Biochemist: A lone tryptophan sits in the binding site of our target, a transporter protein from Betaproteobacteria.

The target sequence is: MAISARNLFKGKVTALKEGPIHAEVEITTTGGDKIVATLTEASVSSLGLGIGKEAVAVVKAPWVTLLTGTPEYRFSARNQLQGTVSALLKGAVNCQVTVALPGGSTVSAMVTNAAAAELCLAEGTPVTVLFKASHVFVGVPV

The starting 92-residue minibinder is: HSKAEEEAAIDERAIEIAANILEYMAEVEDVKEDPAAAQALRDERRDFIEKNRKDYDITIERKNGEILIDVRKKGSGLSFKLAGADPAAHNQ

Computed backbone of the complex, before any changes:
Amino acid sequence: MAISARNLFKGKVTALKEGPIHAEVEITTTGGDKIVATLTEASVSSLGLGIGKEAVAVVKAPWVTLLTGTPEYRFSARNQLQGTVSALLKGAVNCQVTVALPGGSTVSAMVTNAAAAELCLAEGTPVTVLFKASHVFVGVPV
Amino acid sequence: HSKAEEEAAIDERAIEIAANILEYMAEVEDVKEDPAAAQALRDERRDFIEKNRKDYDITIERKNGEILIDVRKKGSGLSFKLAGADPAAHNQ
Repeated sequence: MAISARNLFKGKVTALKEGPIHAEVEITTTGGDKIVATLTEASVSSLGLGIGKEAVAVVKAPWVTLLTGTPEYRFSARNQLQGTVSALLKGAVNCQVTVALPGGSTVSAMVTNAAAAELCLAEGTPVTVLFKASHVFVGVPV
Repeated sequence: HSKAEEEAAIDERAIEIAANILEYMAEVEDVKEDPAAAQALRDERRDFIEKNRKDYDITIERKNGEILIDVRKKGSGLSFKLAGADPAAHNQ
């Protein structure tokens, strides 16, 4: 089974907040979309991360949550991105949903066909994209 | 005239390889309750890695709940390093 790497956010590190054990890394794409990752300090050092460093944020499509409407609860996920559904591709059990972000990035989410139906997802549907900073991988070219 | 050599020396194939390996690792965890499905994904990951080892040196390290994948193009020295939380969260 080929796994899609469609959630690649190429950009630069624009913020780096270091704690004693973990760091929060913000990667901003050329179009201005911002992705937050949490890494250990060991990983920050291994990747040579610093402000201005070219980096890629990687998020697995099944770990992306989509919400419609105004949520009744606040979410602790550090990545909460407003967007619009631009495509749906239904498979036998799962639906790949593509969301367009204001900065020009797209986000792929893999949801069940049942969830897509319950949320009434269609092209043009406004959605909130949610994923945890700890589920974001950071890559650098060397 | 244009200077096509200004694009970064980013090996897009190395990025794709690293991302695919990571996705295989995560999917094994998603189906760990189905041993046959998990094994099929491990076999696909192994075959994917072996195919790409013709042109790339590939290293995967798992430490302290994190994973580091290093994909280095043979002959050029160009590499792509990818790090993040280990999908397994624990080793066996």

How do they meet?

Structural biologist: All structures and binding outcomes here come from computation, not measurement. The binder's first helix lies across the target's Leu8, Phe137, Lys60 and that tryptophan, Trp63. Its third strand pairs with the target's end strand, from Val138 to Val142, and its second reaches target Thr40.

Biochemist: What happens with glutamine in place of Glu66 and methionine in place of Gly84 in the binder?

Structural biologist: Together they are predicted to diminish binding sharply. Glu66, on the second strand, hydrogen-bonds to target Thr40 and Ser43, while Gly84, on the third, grazes target Leu39 and Phe137. Methionine may not fit there, but the design has no reliable placement and neither mutation is isolated.

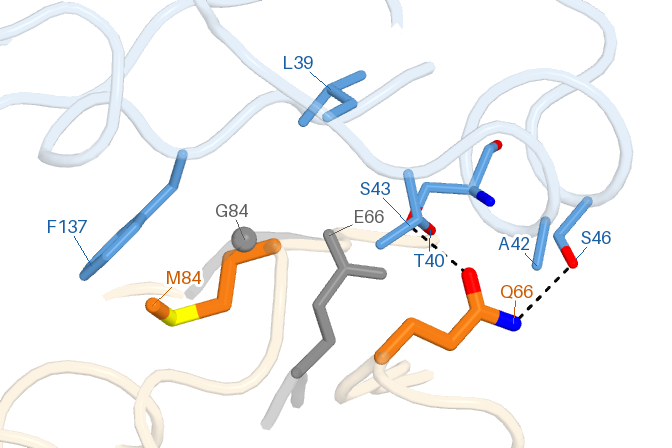
Glutamine in place of Glu66 and methionine in place of Gly84 near target Thr40 and Phe137, with old side chains gray, new ones orange and target residues blue. Each close-up shows one of several predicted models, with close polar atoms joined by dashes; the text goes by what most predictions agree on, which may be fewer bonds.

Biochemist: And phenylalanine in place of Lys81?

Structural biologist: That is predicted to diminish binding relative to the start. This third-strand residue pairs with target Val140 through its backbone, which phenylalanine could also do. The ring may be awkward here, though the modelled complex is too uncertain to tell.

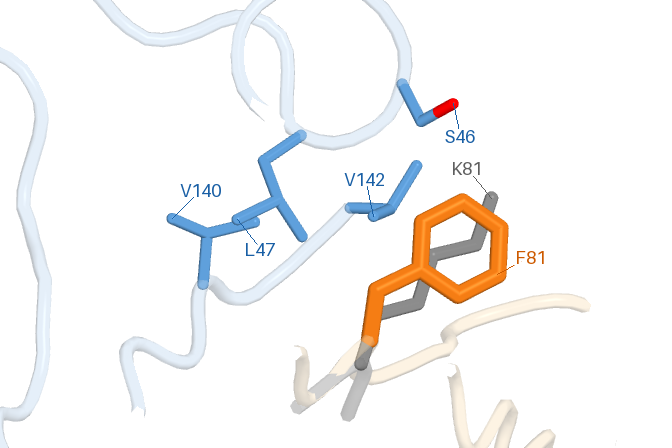
Phenylalanine in place of Lys81, near target Leu47 and Val140.

Biochemist: What about phenylalanine in place of Leu22, threonine in place of Glu66 and aspartate in place of Ser79?

Structural biologist: This set is predicted to diminish binding greatly, so the start stands. Originally, the first helix's Leu22 rests on target Phe137, Glu66 bonds to target Thr40, and the third strand's Ser79 pairs with target Val142. No trustworthy arrangement emerges afterwards, leaving the cause open.

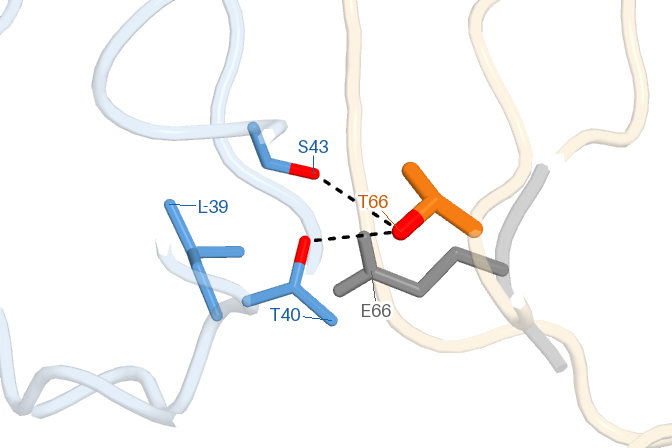
Threonine in place of Glu66, near target Thr40 and Ser43.

Biochemist: How does glycine in place of Ser79 fare?

Structural biologist: It is predicted to boost binding, giving the best design so far. The backbone bond to target Val142 survives. Binder Arg72 and Lys81 now lean on that valine, and Lys81 also on target Leu47, although binder Asp30 loses its salt bridge to target Lys60. Removing the side chain may let its neighbours settle closer.

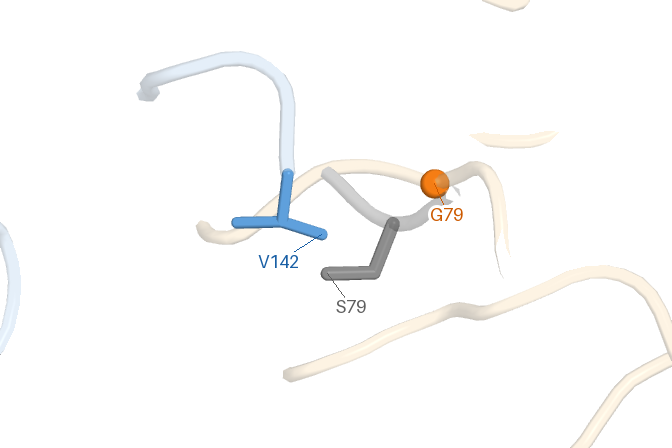
Glycine in place of Ser79, beside target Val142.

Biochemist: Building on that, serine in place of Leu82?

Structural biologist: Predicted binding is about the same, so leucine stays. On the third strand it contacts target Val58, Phe137 and Val138, whereas serine hardly reaches the surface. Binder Asp30 regains its salt bridge and Lys81 bonds to target Ser46, perhaps compensating.

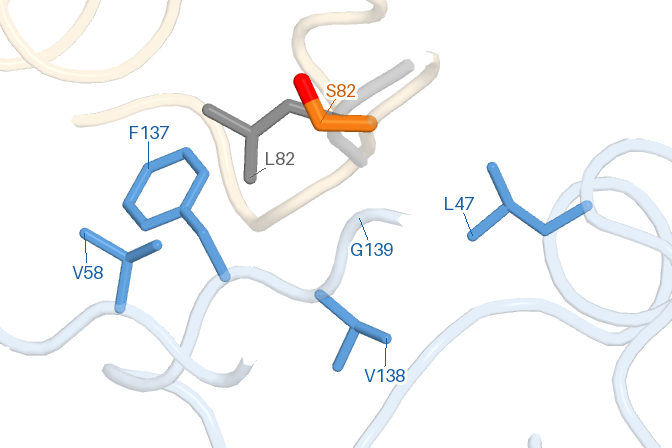
Serine in place of Leu82, near target Val58, Phe137 and Val138.

Biochemist: Suppose we have leucine in place of Glu66, arginine in place of Phe80 and phenylalanine in place of Leu82?

Structural biologist: The combination is predicted to diminish binding severely and is dropped. Phe80, on the third strand, normally covers target Val56, Gly139 and Val140, a nonpolar patch probably ill suited to arginine. Leucine also cannot make Glu66's hydrogen bonds. Without a dependable structure, the blame cannot be divided.

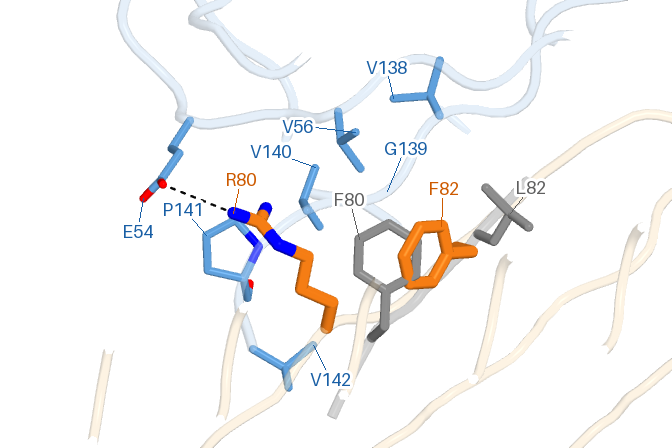
Arginine in place of Phe80 and phenylalanine in place of Leu82, near target Val56 and Val140.

Biochemist: In the first helix, what of methionine in place of Ile15 and aspartate in place of Glu27?

Structural biologist: The pair is predicted to boost binding, and both carry forward. Methionine keeps isoleucine's contact with target Leu8 and extends to Lys10 and Val56. Glu27 has no steady partner, but aspartate forms a salt bridge with target Lys60, as binder Asp30 does again. Either mutation could be responsible.

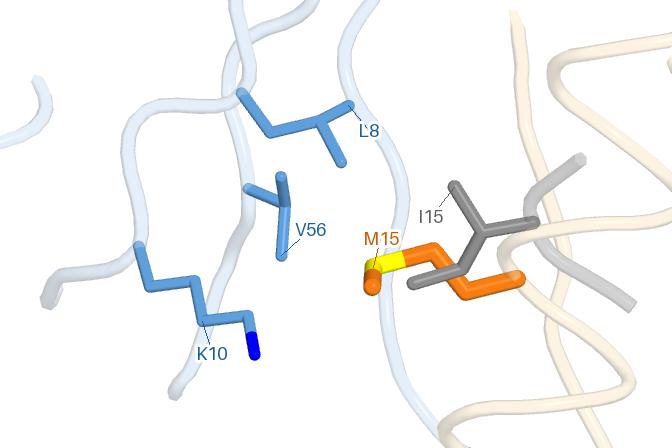
Methionine in place of Ile15, near target Leu8, Lys10 and Val56.

Biochemist: And arginine in place of Asp11?

Structural biologist: This is predicted to boost binding too, and joins the best design so far. Aspartate, early in the first helix, makes no lasting target contact. Arginine lies against target Pro141 and hydrogen-bonds to the backbone of Val142, so its reach probably helps.

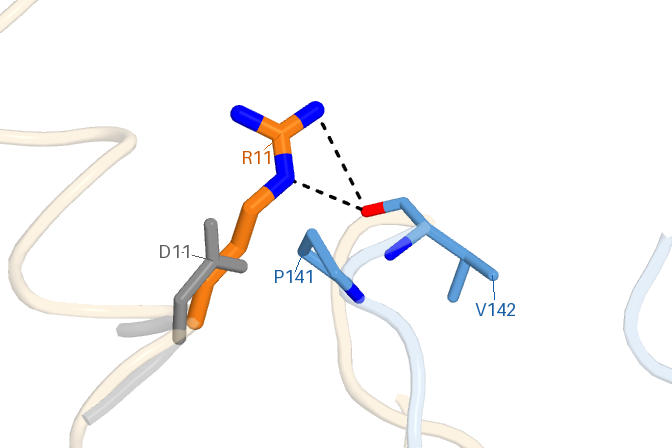
Arginine in place of Asp11, beside target Pro141 and Val142.

Biochemist: What does lysine in place of Ala85 do?

Structural biologist: It leaves predicted binding essentially unchanged and is not kept. Either residue at this third-strand position only brushes target Ser134 and Phe137, so the extra length apparently finds little to hold.

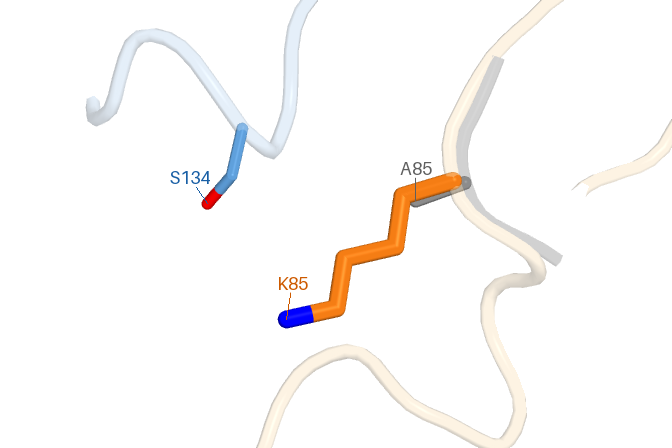
Lysine in place of Ala85, near target Ser134.

Biochemist: How about methionine in place of Glu23 and glutamate in place of Asp27?

Structural biologist: Binding is predicted to hold level, so neither is adopted. These helix positions give up salt bridges to target Arg6 and Lys60. In exchange, methionine contacts target Ile3, Arg6 and Lys60, while glutamate touches target Ile3 and bonds to Ser4. Gains and losses may cancel.

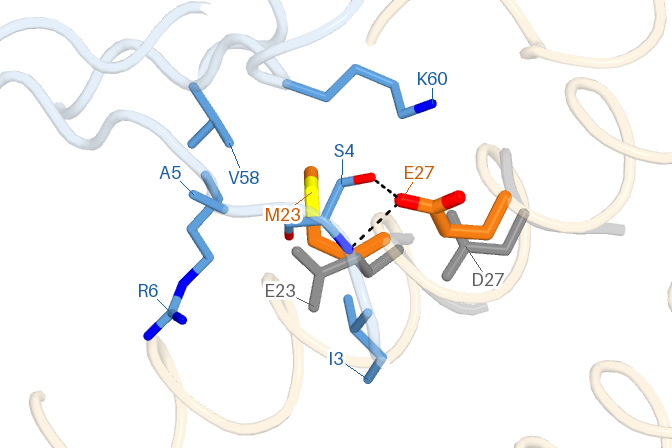
Methionine in place of Glu23 and glutamate in place of Asp27, near target Ile3, Arg6 and Lys60.

Biochemist: And valine in place of Ala19 with leucine in place of Lys81?

Structural biologist: They are predicted to boost binding, and both enter the best design so far. On the helix, alanine meets only target Arg6, and valine adds Leu8 and Val58. Leucine loses lysine's hydrogen bond to target Ser46 but keeps the strand pairing and nestles against target Leu47, Val140 and Val142. Both plausibly cover more nonpolar surface, though their shares are unknown.

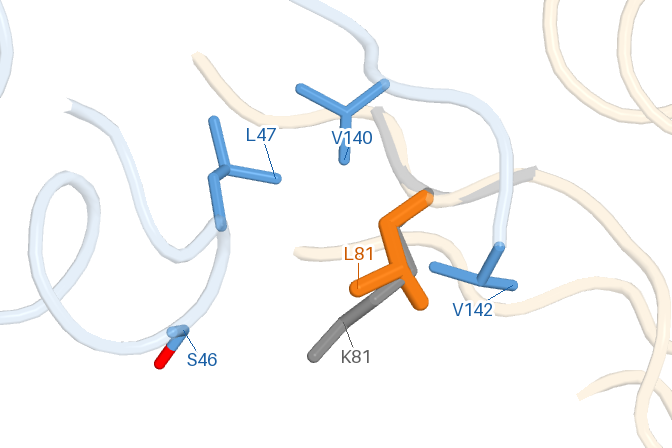
Leucine in place of Lys81, among target Leu47, Val140 and Val142.

Biochemist: What comes of aspartate in place of Glu23 and aspartate in place of His90?

Structural biologist: No real change in binding is predicted, and they are set aside. Asp23 keeps the salt bridge to target Arg6 and adds one to Lys60, while loop position 90 loses its contact with target His135.

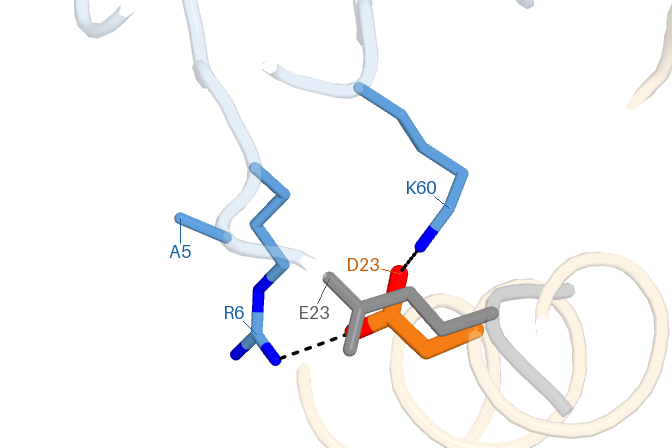
Aspartate in place of Glu23, near target Arg6 and Lys60.

Biochemist: Take glutamate in place of Arg11, isoleucine in place of Met15 and leucine in place of Ala26. What then?

Structural biologist: Predicted binding roughly matches the best design so far, which stands. Glutamate loses the bond to target Val142 and sits near the like-charged target Glu54, and isoleucine makes only glancing contacts. Leucine, further along the helix, adds target Phe137 to alanine's contacts with Lys60 and Trp63, possibly offsetting those losses.

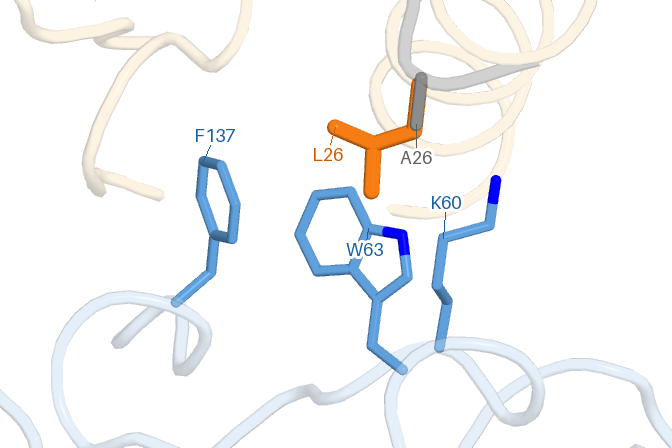
Leucine in place of Ala26, near target Lys60, Trp63 and Phe137.

Biochemist: What about threonine in place of Glu66 alone?

Structural biologist: It is predicted to leave binding much as it is, and glutamate stays. The shorter threonine loses the hydrogen bonds to target Thr40 and Ser43, so they seem dispensable here. That casts suspicion on its earlier companions at positions 22 and 79, although the surrounding binder now differs.

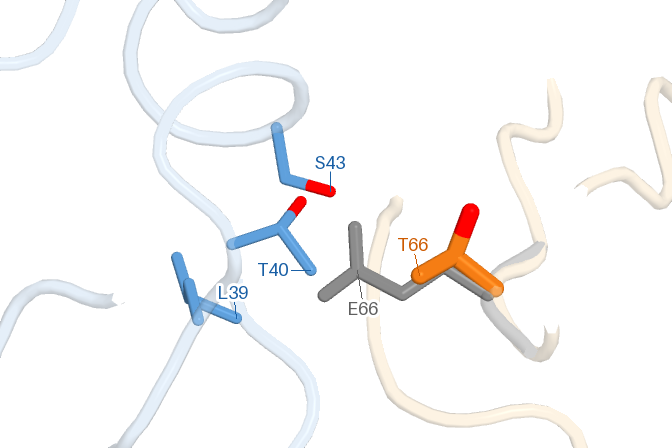
Threonine in place of Glu66, near target Leu39, Thr40 and Ser43.

Biochemist: And leucine in place of Glu66, alanine in place of Ile67 and valine in place of Phe80?

Structural biologist: These are predicted to diminish binding steeply and are discarded. Valine scarcely meets the target, whereas phenylalanine spans target Val56 and Gly139 through Pro141. On the second strand, leucine touches target Thr40 without hydrogen bonding, and alanine contacts target Phe137. Binder Glu12 also loses its salt bridge to target Lys10. The missing ring is a likely cause, but no design isolates it.

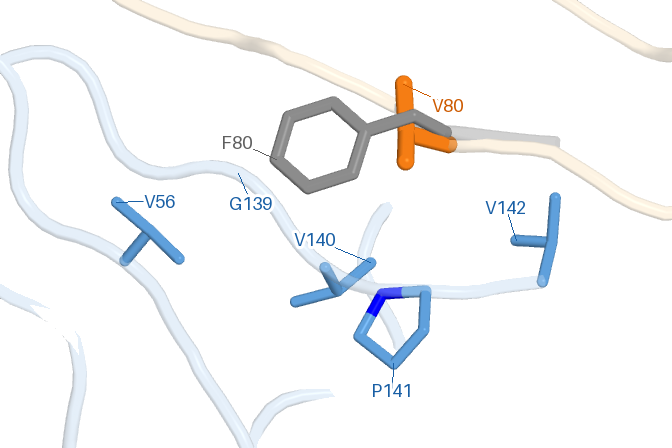
Valine in place of Phe80, near target Val56, Val140 and Pro141.

Biochemist: How do glutamine in place of Arg11, leucine in place of Glu23 and glutamate in place of Asp27 compare?

Structural biologist: They come out about even in predicted binding, and none is retained. Glutamine preserves the bond to target Val142, and glutamate the salt bridge to target Lys60. Leucine trades the salt bridge with target Arg6 for nonpolar contact with Ile3, apparently a fair exchange.

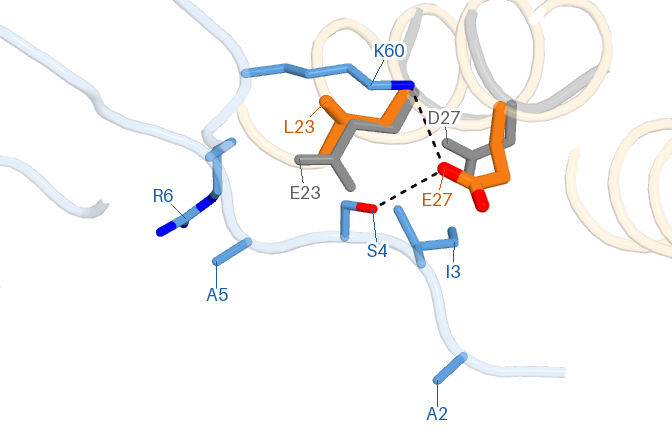
Leucine in place of Glu23 and glutamate in place of Asp27, near target Ile3, Arg6 and Lys60.

Biochemist: What of phenylalanine in place of Arg72 and arginine in place of His90?

Structural biologist: Binding is expected to stay similar, so the originals remain. Either residue at second-strand position 72 rests on target Val142, suggesting charge matters little there. The loop arginine keeps target His135 and adds Trp63, without evident benefit.

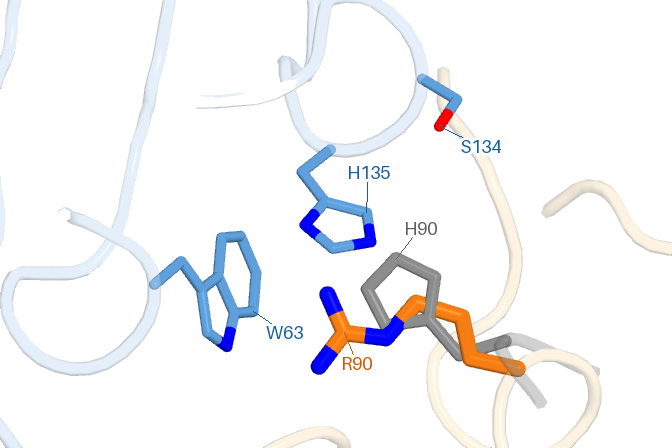
Arginine in place of His90, near target Trp63 and His135.

Biochemist: And methionine in place of Ala26?

Structural biologist: The mutation is predicted to be neutral for binding, and alanine stays. Both touch target Lys60 and Trp63. Methionine adds a backbone hydrogen bond to that lysine, but binder Leu82 and His90 lose contact with target Phe137 and His135, respectively.

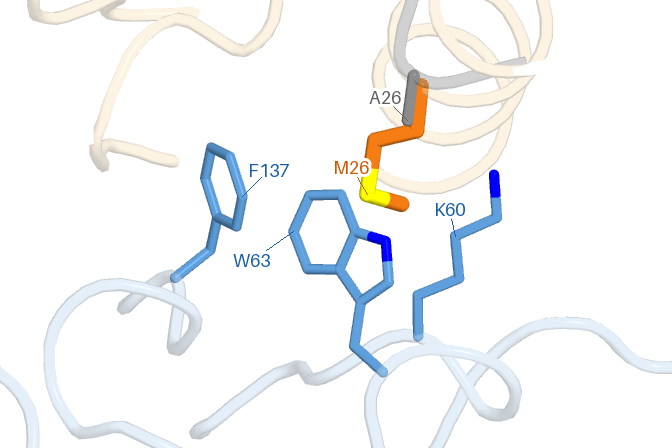
Methionine in place of Ala26, near target Lys60 and Trp63.

Biochemist: What about lysine in place of Arg11, methionine in place of Glu23 and lysine in place of Ala85?

Structural biologist: This design is predicted to boost binding, and all three are kept. Lys11 still lies on target Pro141 and Val142, without the hydrogen bond, and Lys85 remains peripheral. Met23 swaps a salt bridge for packing against target Ile3, Arg6 and Lys60, while binder Asn20 and Tyr24 also meet that isoleucine. Unlike the earlier Met23 design, this one retains Asp27's salt bridge, which may matter, though no single mutation can take credit.

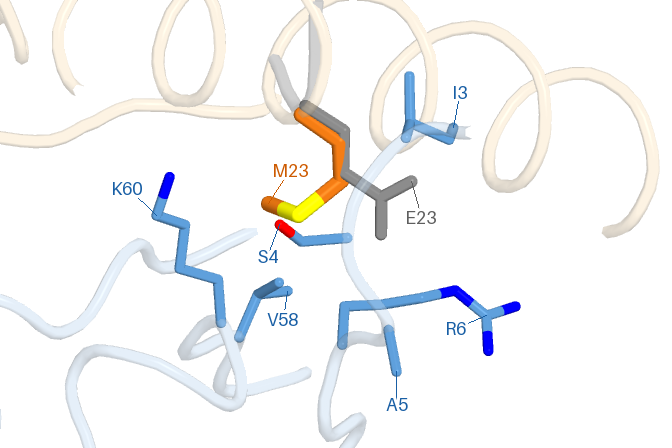
Methionine in place of Glu23, near target Ile3, Arg6 and Lys60.

Biochemist: Which design is best overall?

Structural biologist: That one, predicted to bind far better than the start. It carries Lys11, Met15, Val19, Met23, Asp27, Gly79, Leu81 and Lys85.

Its sequence is: HSKAEEEAAIKERAMEIAVNILMYMADVEDVKEDPAAAQALRDERRDFIEKNRKDYDITIERKNGEILIDVRKKGSGLGFLLAGKDPAAHNQ

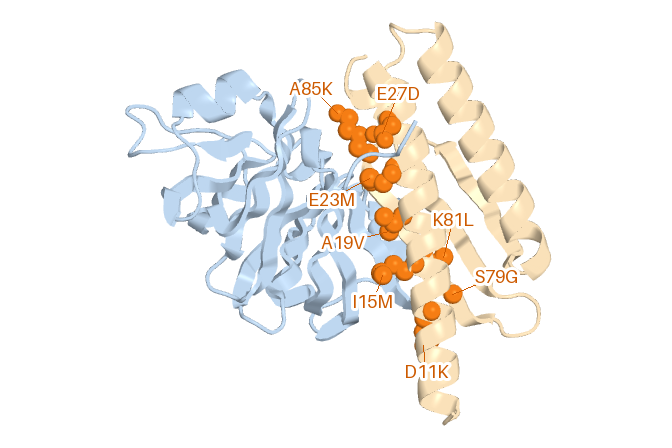
The whole final complex, with the target pale blue, the binder pale orange and side chains that differ from the start as orange spheres.

Biochemist: So what does this target want from a binder?

Structural biologist: The predictions favor a strand whose positions 79, 81 and 83 pair with the backbone of target Val142, Val140 and Val138. They prefer glycine at 79, phenylalanine at 80 over the nonpolar patch, and leucine at 81 against target Leu47.

On the helix, they favor a long side chain at 11 reaching target Pro141, and nonpolar residues at 15, 19 and 23 along the surface from target Lys10 past Leu8 to Ile3. Acidic residues at 27 and 30 complement target Lys60. Several of these preferences rest on combined mutations. Binder positions 26, 72, 85 and 90 appear tolerant, and threonine at 66 or serine at 82 costs little.

The predictions argue against phenylalanine at 81. Less certainly, since other mutations accompany them, they also discourage arginine or valine at 80, aspartate at 79, and added bulk at 22 or 84.